Antibody Fv variants against an ESAT-6-like protein

The target, an ESAT-6-like protein from Brevibacteriaceae: MSYFEVDSERVISAAGMANKSVETLSTETDALMAHLNSLADSWKGGAAQNFQSVAKEWEGVQRRVHESLGKIRDALQTAGTQYSDVENSNMRMFSA

The starting Fv: VH: QVQLVQSGAEVKKPGASVKVSCKASGYTFSLRFINWVRQAPGQGLEWMGWILPYYGMTNYAQKVQGRVTMTADTSTSTAYMDLRSLRSDDTAVYYCARDPLGGGFLALDVWGQGTTVTVSS VL: DIVMTQTPLSLSVTPGQPASISCKSSQSLDEQIFSTDLYWYLQKPGQPPQLLIYKISNRASGVPDRFSGSGSGTDFTLKISRVEAEDVGIYYCMQSNFNRATFGQGTKVEIK

The two are predicted to dock like this:
């Protein structure tokens, strides 16, 4: 019985908090890429080659991180809508 | 609705400074890059730089480096662009624009209405 | 800095006919240390610019499918399969990464 096993208000609240974390992580990842780009532009010399290689590798990883965060956001949004729709329908049935 | 609303037109003399504001609504202001782009009369678009309000982190185009300061006030969701030591060739419409979340950069999906700055004697 | 060169700078098109705008970069966007992407913007008369195409070929939300982008390396193209009156304005290509963006000089599209 879904009503006994689901607290839709808690699920919606938790999804909202998780979505905030997803948004913050996406921003932090973009900020890191901006810093690495700036360093690559400014830093010249022998050690710069090793840095650029590591930064380019991170860029590949960062793209996969963004893809995963996007999927999490989509799943959380779907879950929030699904539980909210059930609660609104139940309230509707009891309205005068 | 995501909106960027800019301050009104300015008329300045050479050597003065101008500060243009850009008020954001409809999204988490602190977590998105705000870019500034200008357009001189009858000319194309020129990127000036960006700010990430969360850190106050900035990056400026080389042509305006040393004369521009970009700031943000997260409590009012407002970004600012301060351009100093104005010259006649700084006469332009100045736009703010948002960079979207998610690994894109400078896609500039939402633009302000523009602020006309005229520099004349 | 990467220079973006658009051709033509002006284009007069009969309604319903196709239009094509070229954007050429001074350096290959594929050979940059970090991802460098290509965008197209439309600035309609009296309006701020609006995003049309991001990452070479992806249409922004609400952009009709008569707009398409393509290209790689140094050569990029925006095509309008059938120009309509509402498509009048100045089209800009832009390259960018996290550090820099540069615009082409713009292509004015008019209806004749």
């Amino acid at each position: 019985m879904s009503y006994f096993e689901v607290d839709s208000e808690r699920v919606i609240s938790a999804a909202g908090m998780a979505n905030k974390s997803v948004e913050t992580l996406s921003t932090e990842t973009d900020a890191l890429m901006a810093h690495l780009n700036s360093l690559a532009d400014s830093w010249k010399g022998g050690a710069a080659q090793n840095f650029q290689s590591v930064a380019k590798e991170w860029e590949g990883v960062q793209r996969r991180v963004h893809e995963s965060l996007g999927k999490i956001r989509d799943a959380l949004q779907t879950a929030g809508t699904q539980y909210s729709d059930v609660e609104n329908s139940n309230m509707r049935m009891f309205s005068a | 609705q995501v909106q960027l609303v800019q301050s009104g037109a300015e008329v300045k003399k050479p050597g003065a400074s101008v500060k243009v504001s850009c008020k954001a609504s409809g999204y988490t202001f602190s977590l998105r890059f705000i870019n500034w782009v200008r357009q001189a009369p009858g000319q194309g678009l020129e990127w000036m730089g960006w700010i990430l309000p969360y850190y106050g982190m900035t990056n400026y185009a080389q042509k305006v480096q040393g004369r521009v300061t970009m700031t943000a006030d997260t409590s009012t969701s407002t970004a600012y662009m301060d351009l100093r030591s104005l010259r006649s060739d700084d006469t332009a419409v100045y736009y703010c624009a948002r960079d979207p979340l998610g690994g894109g950069f400078l896609a500039l999906d939402v633009w302000g209405q523009g602020t006309t700055v005229t520099v004349s004697s | 800095d990467i220079v973006m060169t658009q051709t033509p700078l002006s284009l007069s098109v009969t309604p319903g006919q196709p239009a094509s705008i070229s954007c050429k970069s001074s350096q290959s966007l594929d050979e940059q240390i970090f991802s460098t992407d290509l965008y197209w913007y439309l600035q309609k008369p009296g309006q701020p610019p609006q995003l049309l195409i991001y990452k070479i070929s992806n249409r922004a939300s609400g952009v009709p499918d008569r707009f398409s982008g393509s290209g790689s390396g140094t050569d990029f193209t925006l095509k309008i399969s059938r120009v309509e009156a509402e498509d009048v304005g100045i089209y800009y290509c832009m390259q960018s990464n996290f550090n820099r963006a540069t615009f082409g000089q713009g292509t004015k599209v008019e209806i004749k």

The site is helical. A nonpolar patch of Ala31, Met33, Ala34 and Leu36 lies among polar and charged residues, including Glu23, Glu28, Asp30 and Glu59. Target residues carry no prefix, H: and L: mark the antibody's heavy and light chains, and numbering is sequential along each chain. All structures and outcomes here come from a model that predicts and scores the interface, and none is measured.

1. The first candidate has glutamine in place of H:Leu101, a CDR-H3 residue resting against Ser26. It ranks about level with the start, which remains the running best. Glutamine keeps that contact, reaches Glu23 and hydrogen-bonds to its backbone, for no net predicted gain.

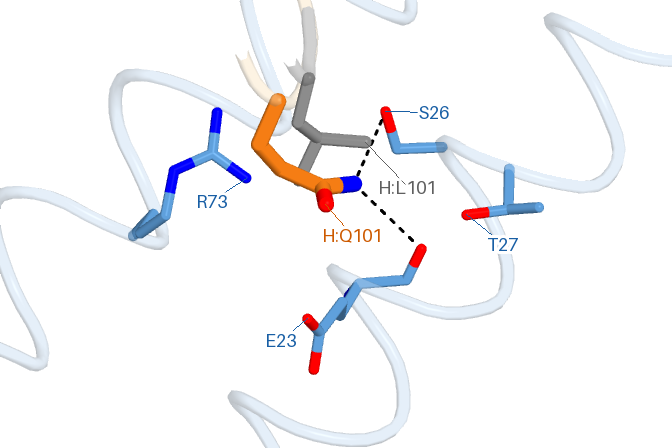
Glutamine in place of H:Leu101, with the old side chain gray, the new one orange, and target residues Glu23, Ser26, Thr27 and Arg73 blue. Here and below, any dashes link polar atoms that lie close in one sampled model; only those that persist from model to model count as bonds in the text.

2. Next come glutamate in place of L:Ile33 and threonine in place of L:Asn97. The CDR-L1 isoleucine lies against Gln52 and bonds through its backbone to Lys56, while the CDR-L3 asparagine grazes Asn37. The pair ranks far lower. No reliable pose emerges; putting a charge at a packing position may be costly, but neither mutation is tested alone.

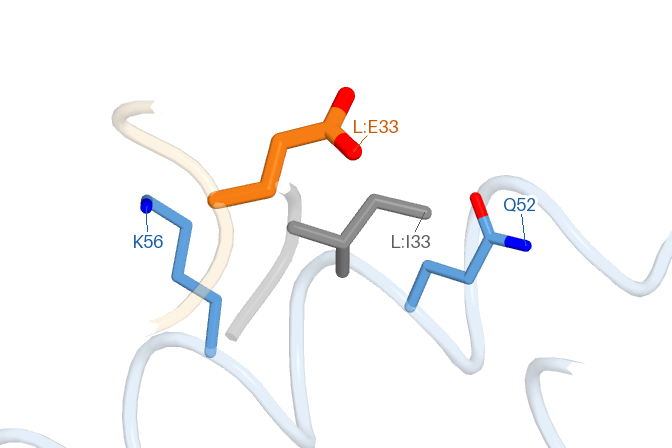
Glutamate in place of L:Ile33, overlaid on the earlier pose beside Gln52 and Lys56.

3. Glutamate in place of H:Leu101, beside Ser26, accompanies leucine in place of L:Phe98, whose CDR-L3 ring covers Asp30, Met33 and Ala34. Together they are expected to reduce affinity. The new contacts are uncertain, though losing the ring or bringing an acid near Glu23 could each hurt.

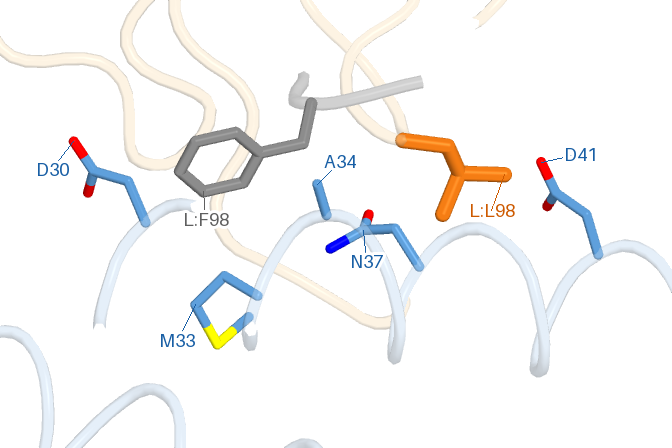
Leucine in place of L:Phe98, superimposed on the earlier pose near Asp30, Met33 and Ala34.

4. In CDR-H2, tyrosine stands in place of H:Trp50, which sits against Ala34. This single mutation ranks far lower, and the model cannot place the antibody with confidence. Alanine protrudes so little that reaching it may take the larger indole, which could also support neighbouring loops.

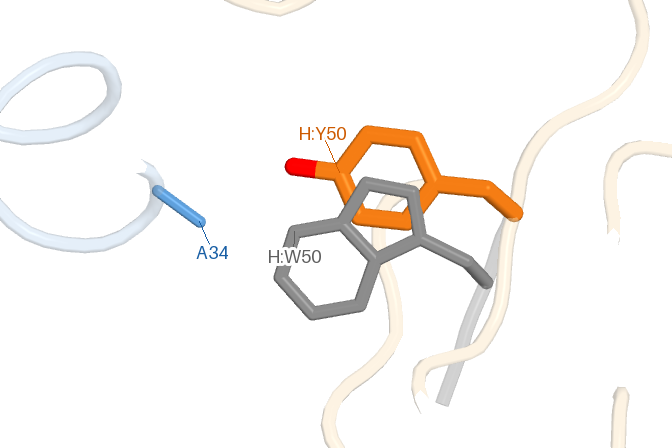
Tyrosine in place of H:Trp50, next to Ala34.

5. This candidate has asparagine in place of H:Leu101, at Ser26, and histidine in place of L:Phe34. That CDR-L1 ring nestles among Met33, Leu36, Asn37, Ala40, Ala55 and Glu59. The ranking falls, and the pose is unsettled. A smaller, more polar ring probably suits this largely nonpolar surface less well, although the asparagine may contribute.

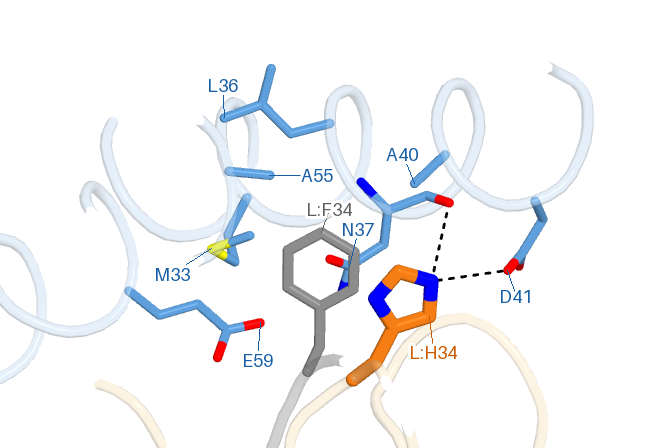
Histidine in place of L:Phe34, among Met33, Leu36, Asn37, Ala40 and Ala55.

6. Valine in place of L:Thr36, a CDR-L1 residue with no persistent target contact, comes with tyrosine in place of L:Phe98, over Asp30, Met33 and Ala34. The candidate ranks higher and becomes the running best. Tyrosine preserves the ring's packing and adds a hydrogen bond to Asp30, while H:Leu101 gains contact with Thr27. The hydroxyl is a plausible cause, but valine, though it stays off the target, could help indirectly.

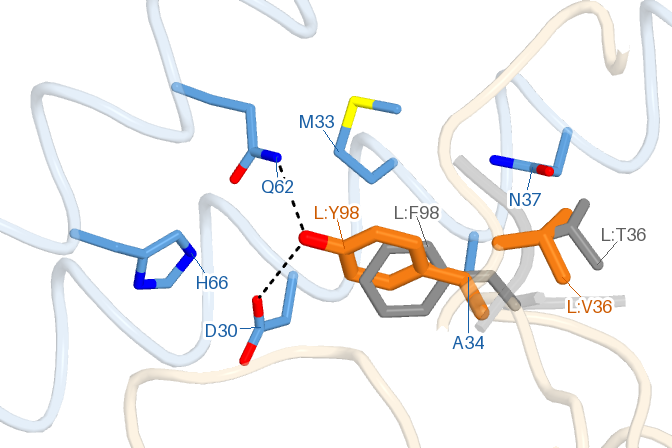
Tyrosine in place of L:Phe98 and valine in place of L:Thr36, with Asp30, Met33 and Ala34.

7. Glutamine goes in place of both H:Gly102 and L:Asn97. The CDR-H3 glycine skims Ser26, Asp30 and His66, and the asparagine just reaches Asn37. A large reduction in affinity is expected, with no dependable geometry to explain it. There may be no room for a side chain at H:Gly102, though L:Asn97 also changes in candidate 2 and may matter more than its light contact suggests.

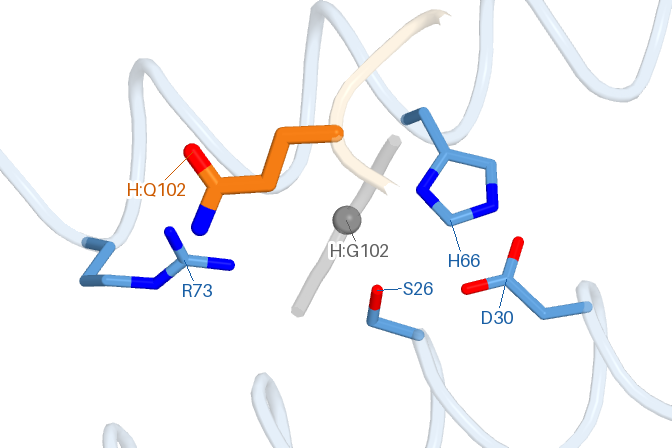
Glutamine in place of H:Gly102, near Ser26, Asp30, His66 and Arg73.

8. Glutamate in place of L:Ile33, by Gln52 and Lys56, is now paired with tyrosine in place of L:Phe34, on the surface around Leu36 and Ala55. This ranks far below the running best and yields no trustworthy pose. The added hydroxyl may be hard to bury, but the glutamate, shared with candidate 2, could account for the loss.

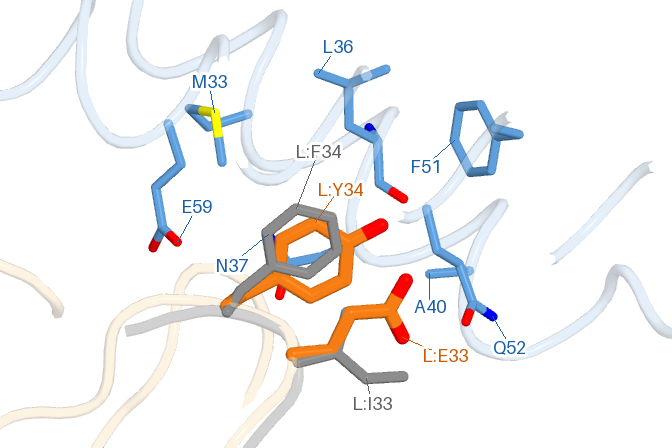
Tyrosine in place of L:Phe34 and glutamate in place of L:Ile33, overlaid on the earlier pose with Met33, Leu36, Gln52 and Glu59.

9. The sole mutation here is glutamate in place of L:Tyr98, which hydrogen-bonds to Asp30 and covers Met33 and Ala34. It is expected to reduce affinity sharply. Although the pose is uncertain, the likely trouble is that it gives up aromatic packing and sets a negative charge beside Asp30.

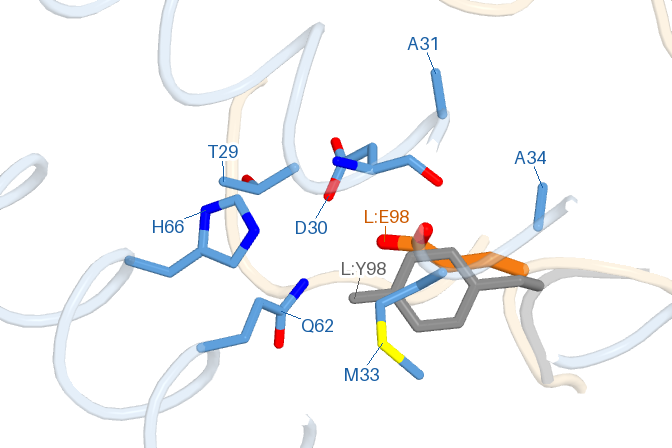
Glutamate in place of L:Tyr98, with Asp30, Met33 and Ala34.

10. Leucine in place of L:Phe34 is combined with tyrosine in place of L:Ser35. The phenylalanine spans the surface from Met33 to Glu59, and the serine hydrogen-bonds to Glu59 and Arg63. The result ranks far lower. Leucine reaches only Asn37 and Ala55, while tyrosine keeps the backbone bond to Glu59 but trades serine's side-chain bonds for packing. Both losses probably count.

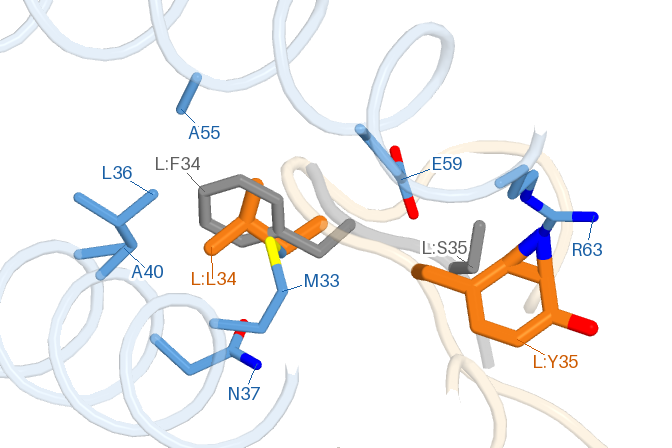
Leucine in place of L:Phe34 and tyrosine in place of L:Ser35, with Asn37, Ala55, Glu59 and Arg63.

11. CDR-H1 receives tyrosine in place of H:Arg32, which forms a salt bridge with Glu23 in the starting model but has no stable contact in the running best. The ranking is essentially unchanged, and the mutation is not kept. Tyrosine hydrogen-bonds to Glu23 and Arg73, so an added bond does not by itself ensure a higher rank.

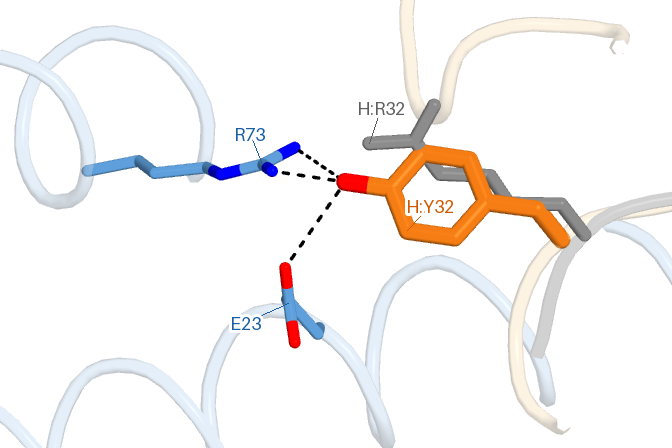
Tyrosine in place of H:Arg32, with Glu23 and Arg73.

12. Here we have proline in place of H:Thr28, a CDR-H1 hydrogen-bond partner of Glu23, and phenylalanine in place of H:Leu101, now against Glu23, Ser26 and Thr27. Predicted affinity drops steeply, and the docking is unresolved. Proline lacks threonine's hydroxyl and constrains the backbone, and a bulky ring may crowd this polar patch; either could be responsible.

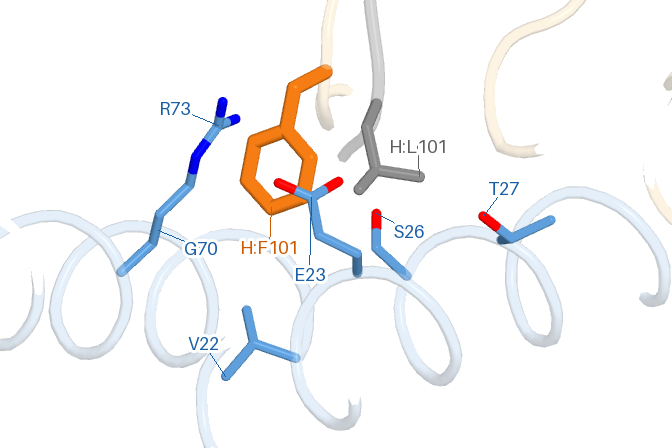
Phenylalanine in place of H:Leu101, near Glu23, Ser26 and Thr27.

13. This candidate carries glutamine in place of H:Tyr55, aspartate in place of H:Phe105, glycine in place of L:Phe34 and alanine in place of L:Ser35. H:Tyr55 bonds to Glu28 and covers Ala31, H:Phe105 leans on Arg63, and the light-chain pair engages the Leu36 surface, Glu59 and Arg63. It ranks far lower, without a credible pose. Stripping away three rings and the serine hydroxyl presumably removes too much interface, but the cost cannot be apportioned.

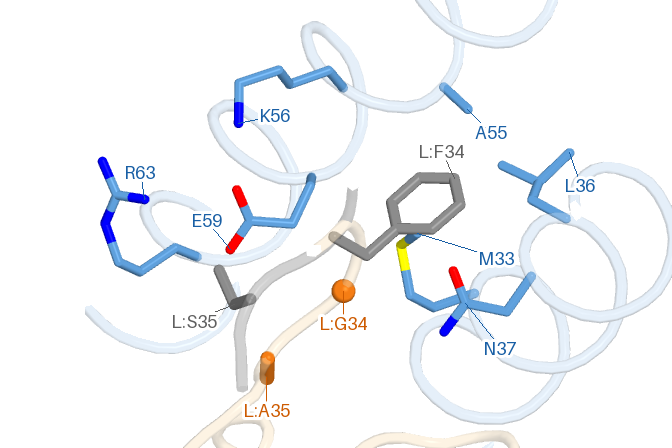
Glycine in place of L:Phe34 and alanine in place of L:Ser35, with Met33, Leu36, Glu59 and Arg63.

14. CDR-H3 takes alanine in place of H:Asp99, glutamine in place of H:Leu101, histidine in place of H:Gly103 and arginine in place of H:Gly104. The aspartate has no lasting target contact, and the leucine meets Glu23, Ser26 and Thr27. Both glycines brush Asp30, and H:Gly103 also His66. The set is expected to enhance affinity and becomes the running best. Glutamine stays against Ser26 and hydrogen-bonds to Thr27 and the Glu23 backbone, arginine forms a salt bridge with Glu59, and neither alanine nor histidine holds a contact. A more positive loop plausibly suits this acidic site. Glutamine alone is neutral in candidate 1, so the credit stays with the combination.

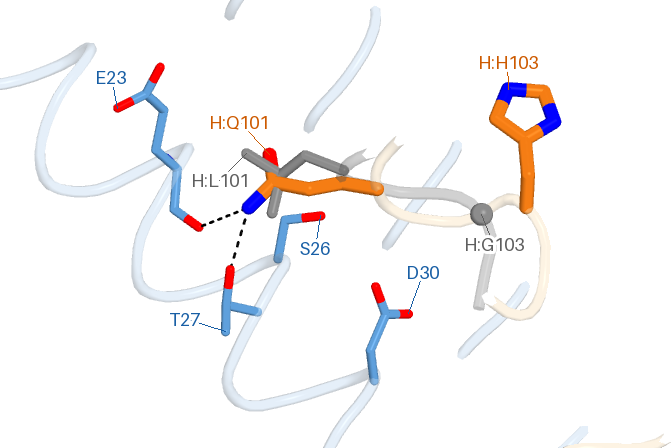
Glutamine in place of H:Leu101 and histidine in place of H:Gly103, with Glu23, Ser26, Thr27 and Asp30.

15. Tyrosine in place of H:Arg32 is tried on this background, where the arginine still lacks a regular partner. It ranks higher and is carried forward. The ring lies against Glu23 and hydrogen-bonds to it, and H:Tyr54 gains a bond to Glu28. Since the same mutation makes no difference in candidate 11, its value appears to depend on the altered CDR-H3.

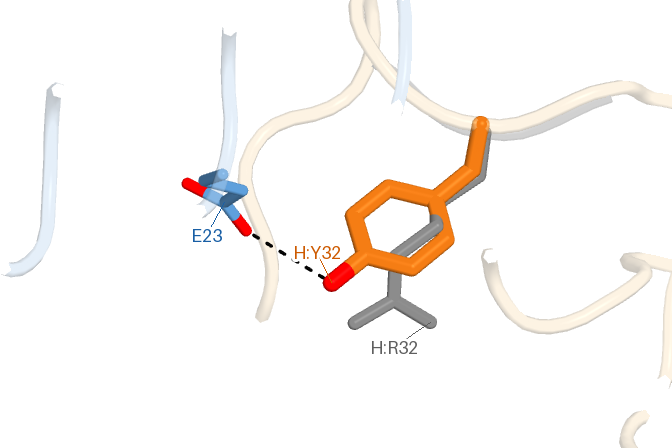
Tyrosine in place of H:Arg32, beside Glu23.

16. Valine in place of H:Leu52, the CDR-H2 residue against Thr27, joins isoleucine in place of H:His103, which makes no consistent target contact. The candidate ranks far lower, with no well-defined pose. Valine may fall short of Thr27, or the branched isoleucine may distort CDR-H3; the contacts do not settle it.

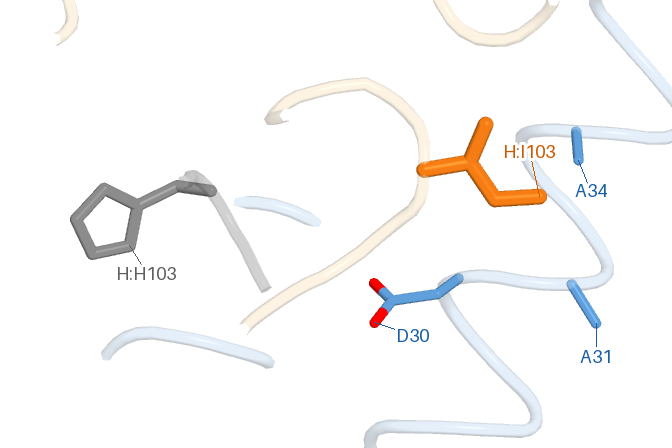
Isoleucine in place of H:His103, superimposed on the earlier pose near Asp30, Ala31 and Ala34.

The overall best is candidate 15: VH: QVQLVQSGAEVKKPGASVKVSCKASGYTFSLYFINWVRQAPGQGLEWMGWILPYYGMTNYAQKVQGRVTMTADTSTSTAYMDLRSLRSDDTAVYYCARAPQGHRFLALDVWGQGTTVTVSS VL: DIVMTQTPLSLSVTPGQPASISCKSSQSLDEQIFSVDLYWYLQKPGQPPQLLIYKISNRASGVPDRFSGSGSGTDFTLKISRVEAEDVGIYYCMQSNYNRATFGQGTKVEIK

It carries H:Tyr32, H:Ala99, H:Gln101, H:His103, H:Arg104, L:Val36 and L:Tyr98, and ranks far higher than the start. Its interface is predicted with moderate confidence, and individual bonds deserve caution. In the final model L:Tyr98 bonds to Glu59 and Gln62 instead of Asp30, and the H:Arg104 salt bridge does not appear.

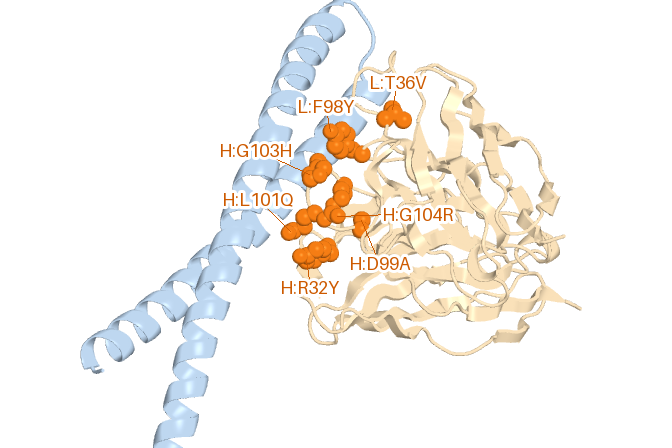
The final complex, with the target pale blue, the antibody pale orange and side chains that differ from the start as orange spheres.

Against this target, the predictions favor aromatic side chains over the nonpolar patch: tryptophan at H:50, phenylalanine at L:34 and tyrosine at L:98. Single mutations support H:50 and L:98, whereas L:34 is only changed alongside other positions. Around these rings they favor neutral hydrogen-bond donors facing the acids, with H:Thr28 and H:Tyr32 at Glu23, H:Tyr54 and H:Tyr55 at Glu28, and a small serine at L:35 for Glu59 and Arg63. They also favor a more positive CDR-H3 with glutamine at H:101, taken as a set. They argue against shrinking the central rings or adding acids at the interface and, less certainly, against bulk at H:101 and H:102 or a shorter side chain at H:52.